Designing a minibinder against a bacterial tRNA methyltransferase

A proline at the start of a helix, followed directly by another, marked this site on a putative bacterial tRNA (cytidine(34)-2'-O)-methyltransferase. The structures and binding effects described here were all predicted by computation, and none was measured.

Target sequence: MNELLNILVVAPEIPPNTGNIIRLCSNSGCNLHLIKPIGFNFDNKSLKRARLDYDLNCNISIYDTYEEYVEKNNPINIYATSTSSNNMYNDINYNLGDTVVFGSESKGLSSEILTQIPSANILKIPMIPQNRSINLSNAVSIVVYEAWRQLEFIGSSKIKQNEYYN

Starting binder, 64 residues: PTEVEKYEMQIAATEEQIDRDKARLDEIEGDESYAGEIKDLRIMIMLYELWLESLEERLEKARQ

Here is the predicted structure of the unmutated complex.
Amino acid sequence: MNELLNILVVAPEIPPNTGNIIRLCSNSGCNLHLIKPIGFNFDNKSLKRARLDYDLNCNISIYDTYEEYVEKNNPINIYATSTSSNNMYNDINYNLGDTVVFGSESKGLSSEILTQIPSANILKIPMIPQNRSINLSNAVSIVVYEAWRQLEFIGSSKIKQNEYYN
Amino acid sequence: PTEVEKYEMQIAATEEQIDRDKARLDEIEGDESYAGEIKDLRIMIMLYELWLESLEERLEKARQ
């Protein structure tokens, strides 16, 4: 059931954030994609060992560049998050398999990547003014659950609503 | 603190976190009522061990 969203994290730096994102993707049916450089020694060798030694039920892929991800996956819709956008994360219509791109904890997304994404697809998660940036794993969770809400929590064990009145 | 001292402190803190997580895992491993926590601990231990390897490499370079 790994088809809700494709979550792409560029240059993650902090292991607990990556661990939380792995758990989120496993729980929500998202695929996880990581773009090097990774701030800890997490590569394809480490990932293969983790799958053999621990039943990791999240699809995780590692790429050298953002362009490699795009070439291999040919995504239809690509969104990104940025604190400087005027577009709200909940104002767009998410579709199954959409890509959402997140930047590193310390630097966010580079201008090289942001300029490749339509400005209408660069999204803001609202905050009280002048506060610190939202933690990376929290930002991913917020977007995933809004997308999942829009898609009526498809694939979850929700209670069916069967009300036909009026 | 020097760059070397910063890495030494980060390594010690990371080792302590791994020890705590492994101790908790030993306590609950094999108990189905904790299956979710067991899975989470194994992932976090793996990630912290990878972080520790990276810190040790950085420390070795800083000592050169």
């Amino acid at each position: 059931m790994n088809e809700l969203l494709n979550i792409l994290v560029v240059a993650p730096e902090i292991p607990p954030n990556t661990g939380n994102i792995i758990r989120l993707c496993s729980n929500s049916g998202c695929n996880l994609h990581l773009i090097k450089p990774i701030g800890f020694n997490f590569d394809n060798k480490s990932l293969k060992r983790a799958r053999l030694d621990y039943d990791l039920n999240c699809n995780i892929s590692i790429y050298d560049t953002y362009e490699e991800y795009v070439e291999k996956n040919n995504p239809i819709n690509i969104y990104a998050t940025s604190t400087s956008s005027n577009n709200m994360y909940n104002d767009i219509n998410y579709n199954l398999g959409d890509t959402v791109v997140f930047g590193s904890e310390s630097k966010g997304l580079s201008s090289e990547i942001l300029t490749q994404i339509p400005s209408a697809n660069i999204l803001k998660i609202p905050m009280i003014p002048q506060n610190r940036s939202i933690n990376l794993s929290n930002a991913v969770s917020i977007v995933v659950y809004e997308a999942w809400r829009q898609l009526e929590f498809i694939g979850s064990s929700k209670i069916k609503q069967n009300e036909y009145y009026n | 603190p020097t760059e070397v001292e910063k890495y030494e402190m980060q390594i010690a803190a990371t080792e302590e976190q791994i020890d705590r997580d492994k101790a908790r895992l030993d306590e609950i491993e094999g108990d189905e009522s904790y299956a979710g926590e067991i899975k989470d601990l194994r992932i976090m231990i793996m990630l912290y061990e990878l972080w520790l390897e990276s810190l040790e490499e950085r420390l070795e370079k800083a000592r050169q």

The binder met the target with its second helix. Its M44, L47, Y48 and W51 lay around the target's prolines, P15 and P16, while its D40 formed a salt bridge with target R23. This starting design served as the current lead until another outranked it.

The first design, E57R, reversed the charge of a binder glutamate that hydrogen-bonded to target N41. It ranked about level with the start and was set aside. No reliable pose emerged, so the arginine's contacts remained unknown.

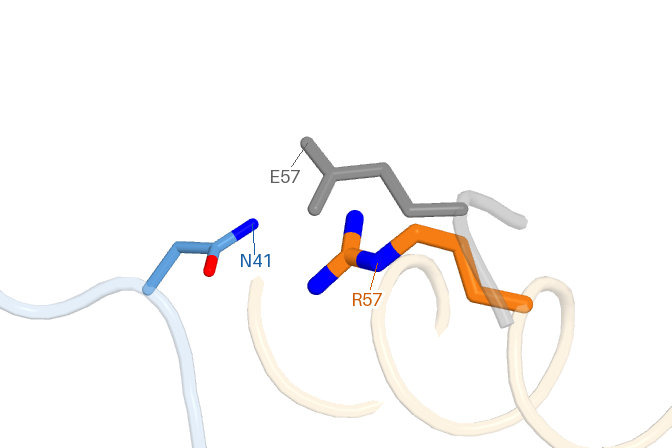
E57R near target N41, with the old side chain in gray, the new one in orange and target residues in blue. Only one of the repeated predictions is pictured each time, with dashes for its possible hydrogen bonds; the text goes by what most predictions agree on, which may be fewer bonds.

I43V shortened an isoleucine that grazed target G19, I22, Y54 and L56. Predicted binding was essentially unchanged, and the isoleucine stayed. The valine could not be placed with confidence.

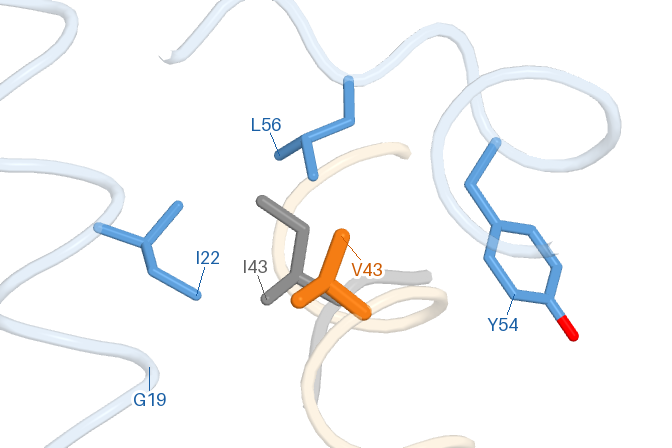
I43V with target G19, I22, Y54 and L56.

The next design combined R42G and Y48W, replacing an arginine that rested on target Y54 and a tyrosine that rested on target P16. It was predicted to bind better and became the current lead. The glycine only brushed Y54, the tryptophan kept the P16 contact, and binder K39 reached target D55. A broader ring may have covered the proline better, but this comparison could not separate the edits.

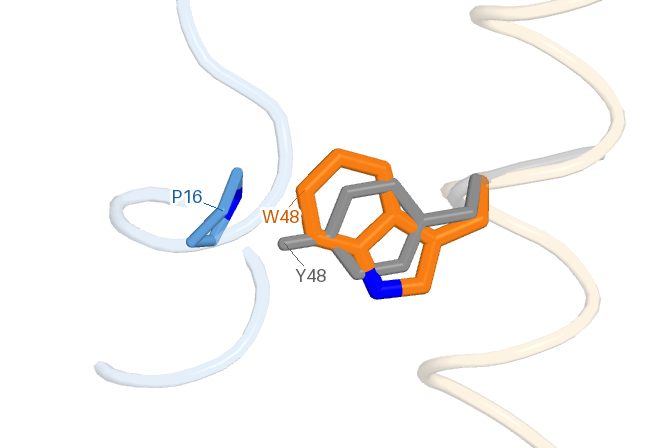
Y48W beside target P16.

L47N put a polar amide in place of a leucine lying against target F40 and F42. The design ranked far lower and was dropped. Its pose was uncertain, but asparagine probably made a poor partner for these nonpolar rings.

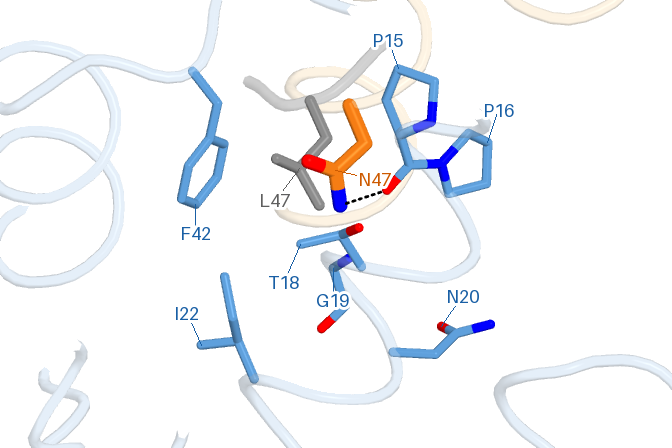
L47N among target P15, P16, T18, G19, N20, I22 and F42.

G42R returned arginine to the binder position where glycine skimmed target Y54. This was expected to help, and the design became the current lead. The arginine lay against Y54 again, plausibly offering more surface and a steadier helix than glycine. Binder I43, L50 and E57 gained contacts with target I22, S46 and N41, respectively, while binder K39 and M46 lost target D55 and F42. Only Y48W now differed from the start, which pointed to tryptophan as the source of the earlier gain.

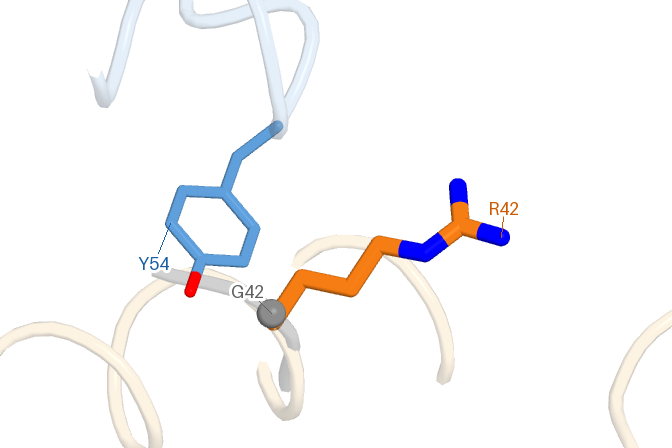
G42R beside target Y54.

E49N replaced a glutamate in marginal contact with target Y54. The ranking hardly moved, and the edit was not kept. The asparagine found no lasting partner, suggesting that this position contributed little.

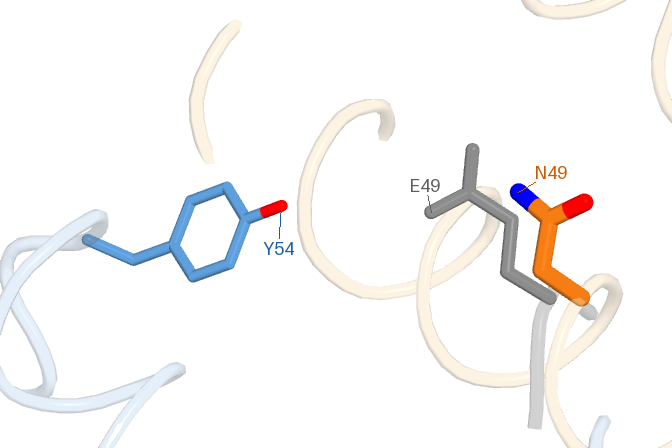
E49N near target Y54.

L47F introduced an aromatic ring where the current lead's leucine touched target F40. The result was expected to be a much stronger binder and took over as the current lead. The pose shifted, and the phenylalanine nestled among target P15, T18, G19, I22, F40 and F42. Binder M44 gained target G19, N20 and R23, although binder I43, W48 and L50 lost target I22, P15 and N41, respectively. The ring appeared to fill a largely nonpolar pocket that leucine had only partly occupied.

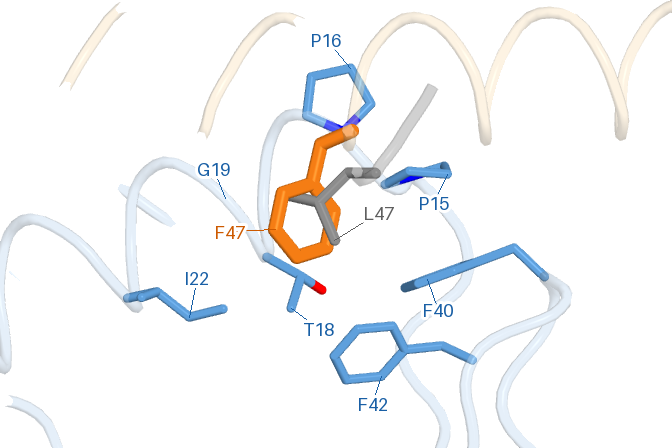
L47F among target P15, P16, T18, G19, I22, F40 and F42.

F47W enlarged the ring sitting in that pocket. The design was predicted to bind far worse, so phenylalanine stayed. Tryptophan kept most of the same neighbors but lost target F40. Binder M44 came away from target P16 and G19, and binder D40 no longer packed against target R23, although binder R58 gained a hydrogen bond to the backbone of target E13. The larger ring probably kept the helix from seating closely.

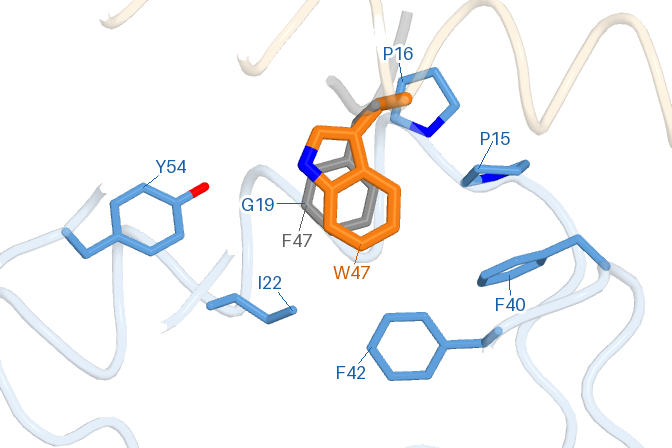
F47W among target P15, P16, G19, I22, F40, F42 and Y54.

R58E reversed the charge of an arginine in light contact with target E13. The edit was expected to hurt and was discarded. The glutamate held no steady contact, though binder L50 regained target N41. Repulsion from the similarly charged E13 was a plausible cause.

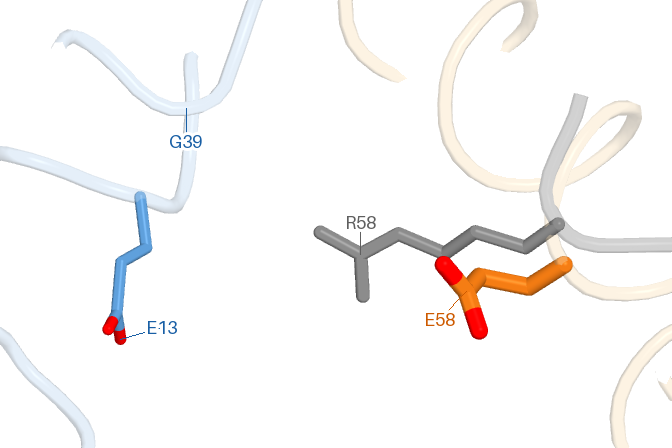
R58E near target E13 and G39.

F47Q exchanged the phenylalanine between the target's P15, I22, F40 and F42 for a flexible polar side chain. It ranked far below the current lead and went no further. The model gave no trustworthy pose. As with asparagine, the likely problem was an amide facing a pocket suited to hydrocarbon.

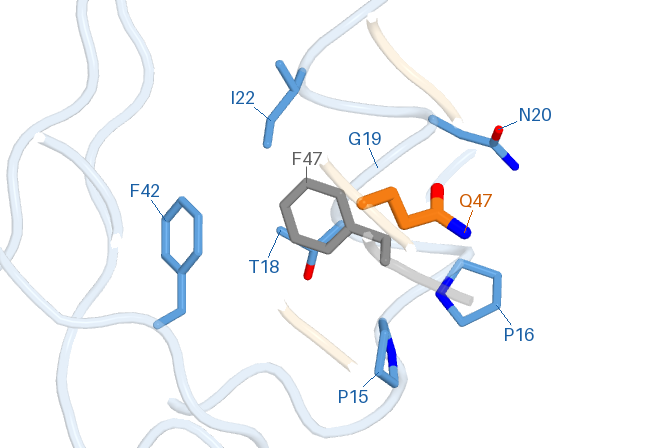
F47Q among target P15, P16, T18, G19, N20, I22 and F42.

W51L substituted leucine for a tryptophan that covered target I14, P15 and P16. This design was expected to be a much weaker binder, and tryptophan was retained. Its pose was unresolved. Aromatic faces stack well on proline rings, and leucine presumably lacked the flat surface to do the same.

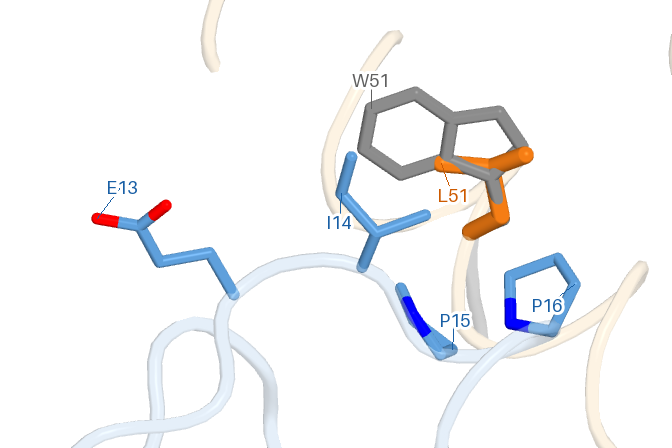
W51L, laid onto the earlier design's pose, with target E13, I14, P15 and P16.

E53Q removed the charge from a glutamate hydrogen-bonded to target N41. The design ranked about the same, leaving the current lead in place. Glutamine preserved the bond, which suggested that it needed no charge, and binder K39 gained a hydrogen bond to the backbone of target D55.

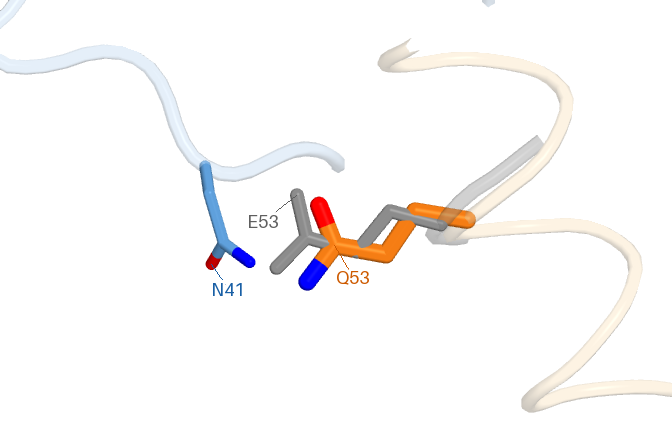
E53Q beside target N41.

S54V replaced a binder serine that just reached target G39. Predicted to bind better, this design became the current lead. The valine settled against target F40, where its methyl groups likely extended the nonpolar interface in a way the serine hydroxyl could not.

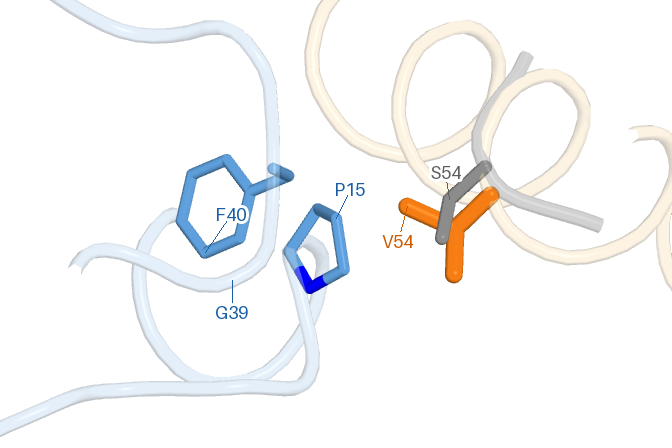
S54V with target P15, G39 and F40.

S33D added a negative charge at a binder loop position with no stable target contact. It was expected neither to help nor to hurt and was not carried forward. The aspartate likewise stayed clear of the interface.

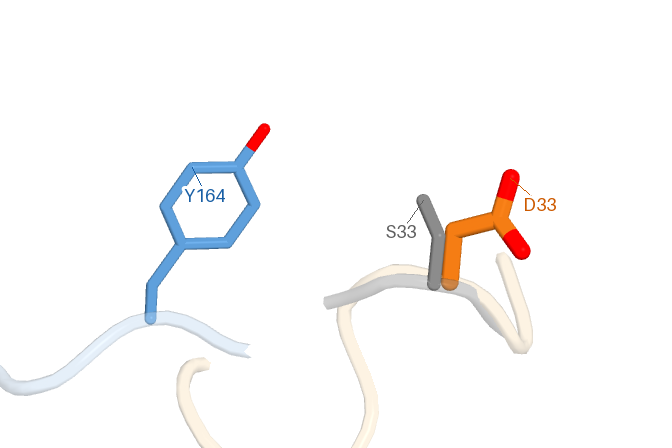
S33D with target Y164.

M44L swapped in a branched side chain for the methionine stretched across target P16, G19, N20 and R23. The design ranked lower and was passed over. Leucine only grazed G19, N20 and R23, and binder I43 lost target L56. Methionine's reach and flexibility seemed to fit this surface better.

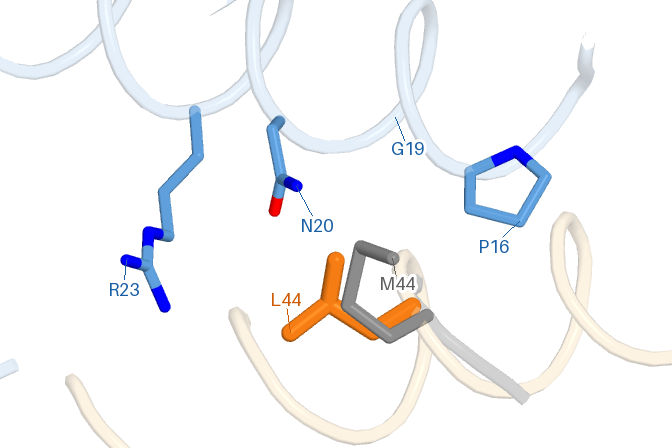
M44L with target P16, G19, N20 and R23.

M44Q replaced the same methionine, lying along target P16 to R23, with an unbranched polar residue. It was predicted to bind worse, and methionine stayed. Glutamine hydrogen-bonded to R23 and binder M46 gained target F42, but methionine's packing disappeared, as did the salt bridge from binder D40 to R23. Together with leucine, this suggested that the position needed both reach and nonpolar character.

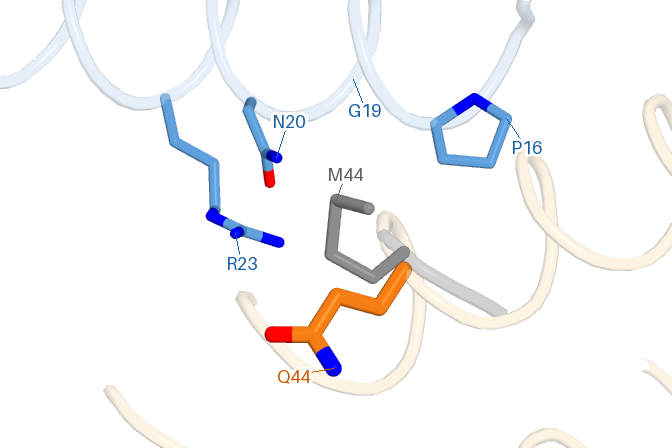
M44Q with target P16, G19, N20 and R23.

The best design overall carried L47F, Y48W and S54V. It ranked far higher than the start, and its interface was predicted with confidence.

Final binder: PTEVEKYEMQIAATEEQIDRDKARLDEIEGDESYAGEIKDLRIMIMFWELWLEVLEERLEKARQ

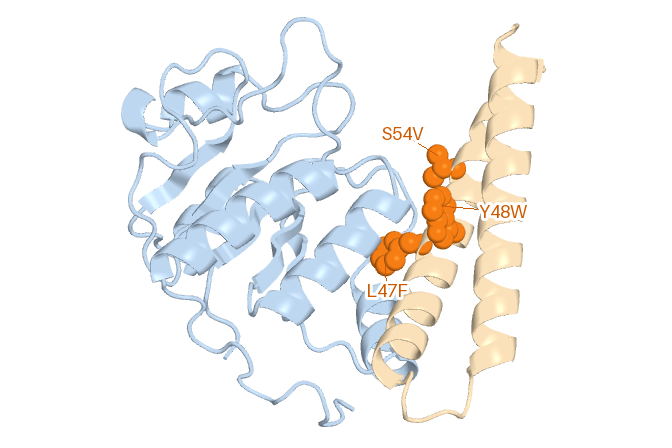
The final complex, with the target in pale blue, the binder in pale orange and the side chains changed from the start as orange spheres.

For this target, the predictions favored a helix with a closely fitted nonpolar face. At its center was phenylalanine at binder position 47, in the pocket lined by target P15, T18, G19, I22, F40 and F42. Tryptophans at binder positions 48 and 51 covered the target's prolines, methionine at 44 lay along the target helix, and valine at 54 met target F40. At the edges, the predictions preferred arginine to glycine at binder position 42, against target Y54, and the best design kept the salt bridge from binder D40 to target R23.

The predictions argued against polar amides or the bulk of tryptophan at binder position 47, leucine at 51, leucine or glutamine at 44, and a negative charge at 58 near target E13. The edits tried at binder positions 33, 43, 49, 53 and 57 made little predicted difference, though those at 43 and 57 left the pose in doubt.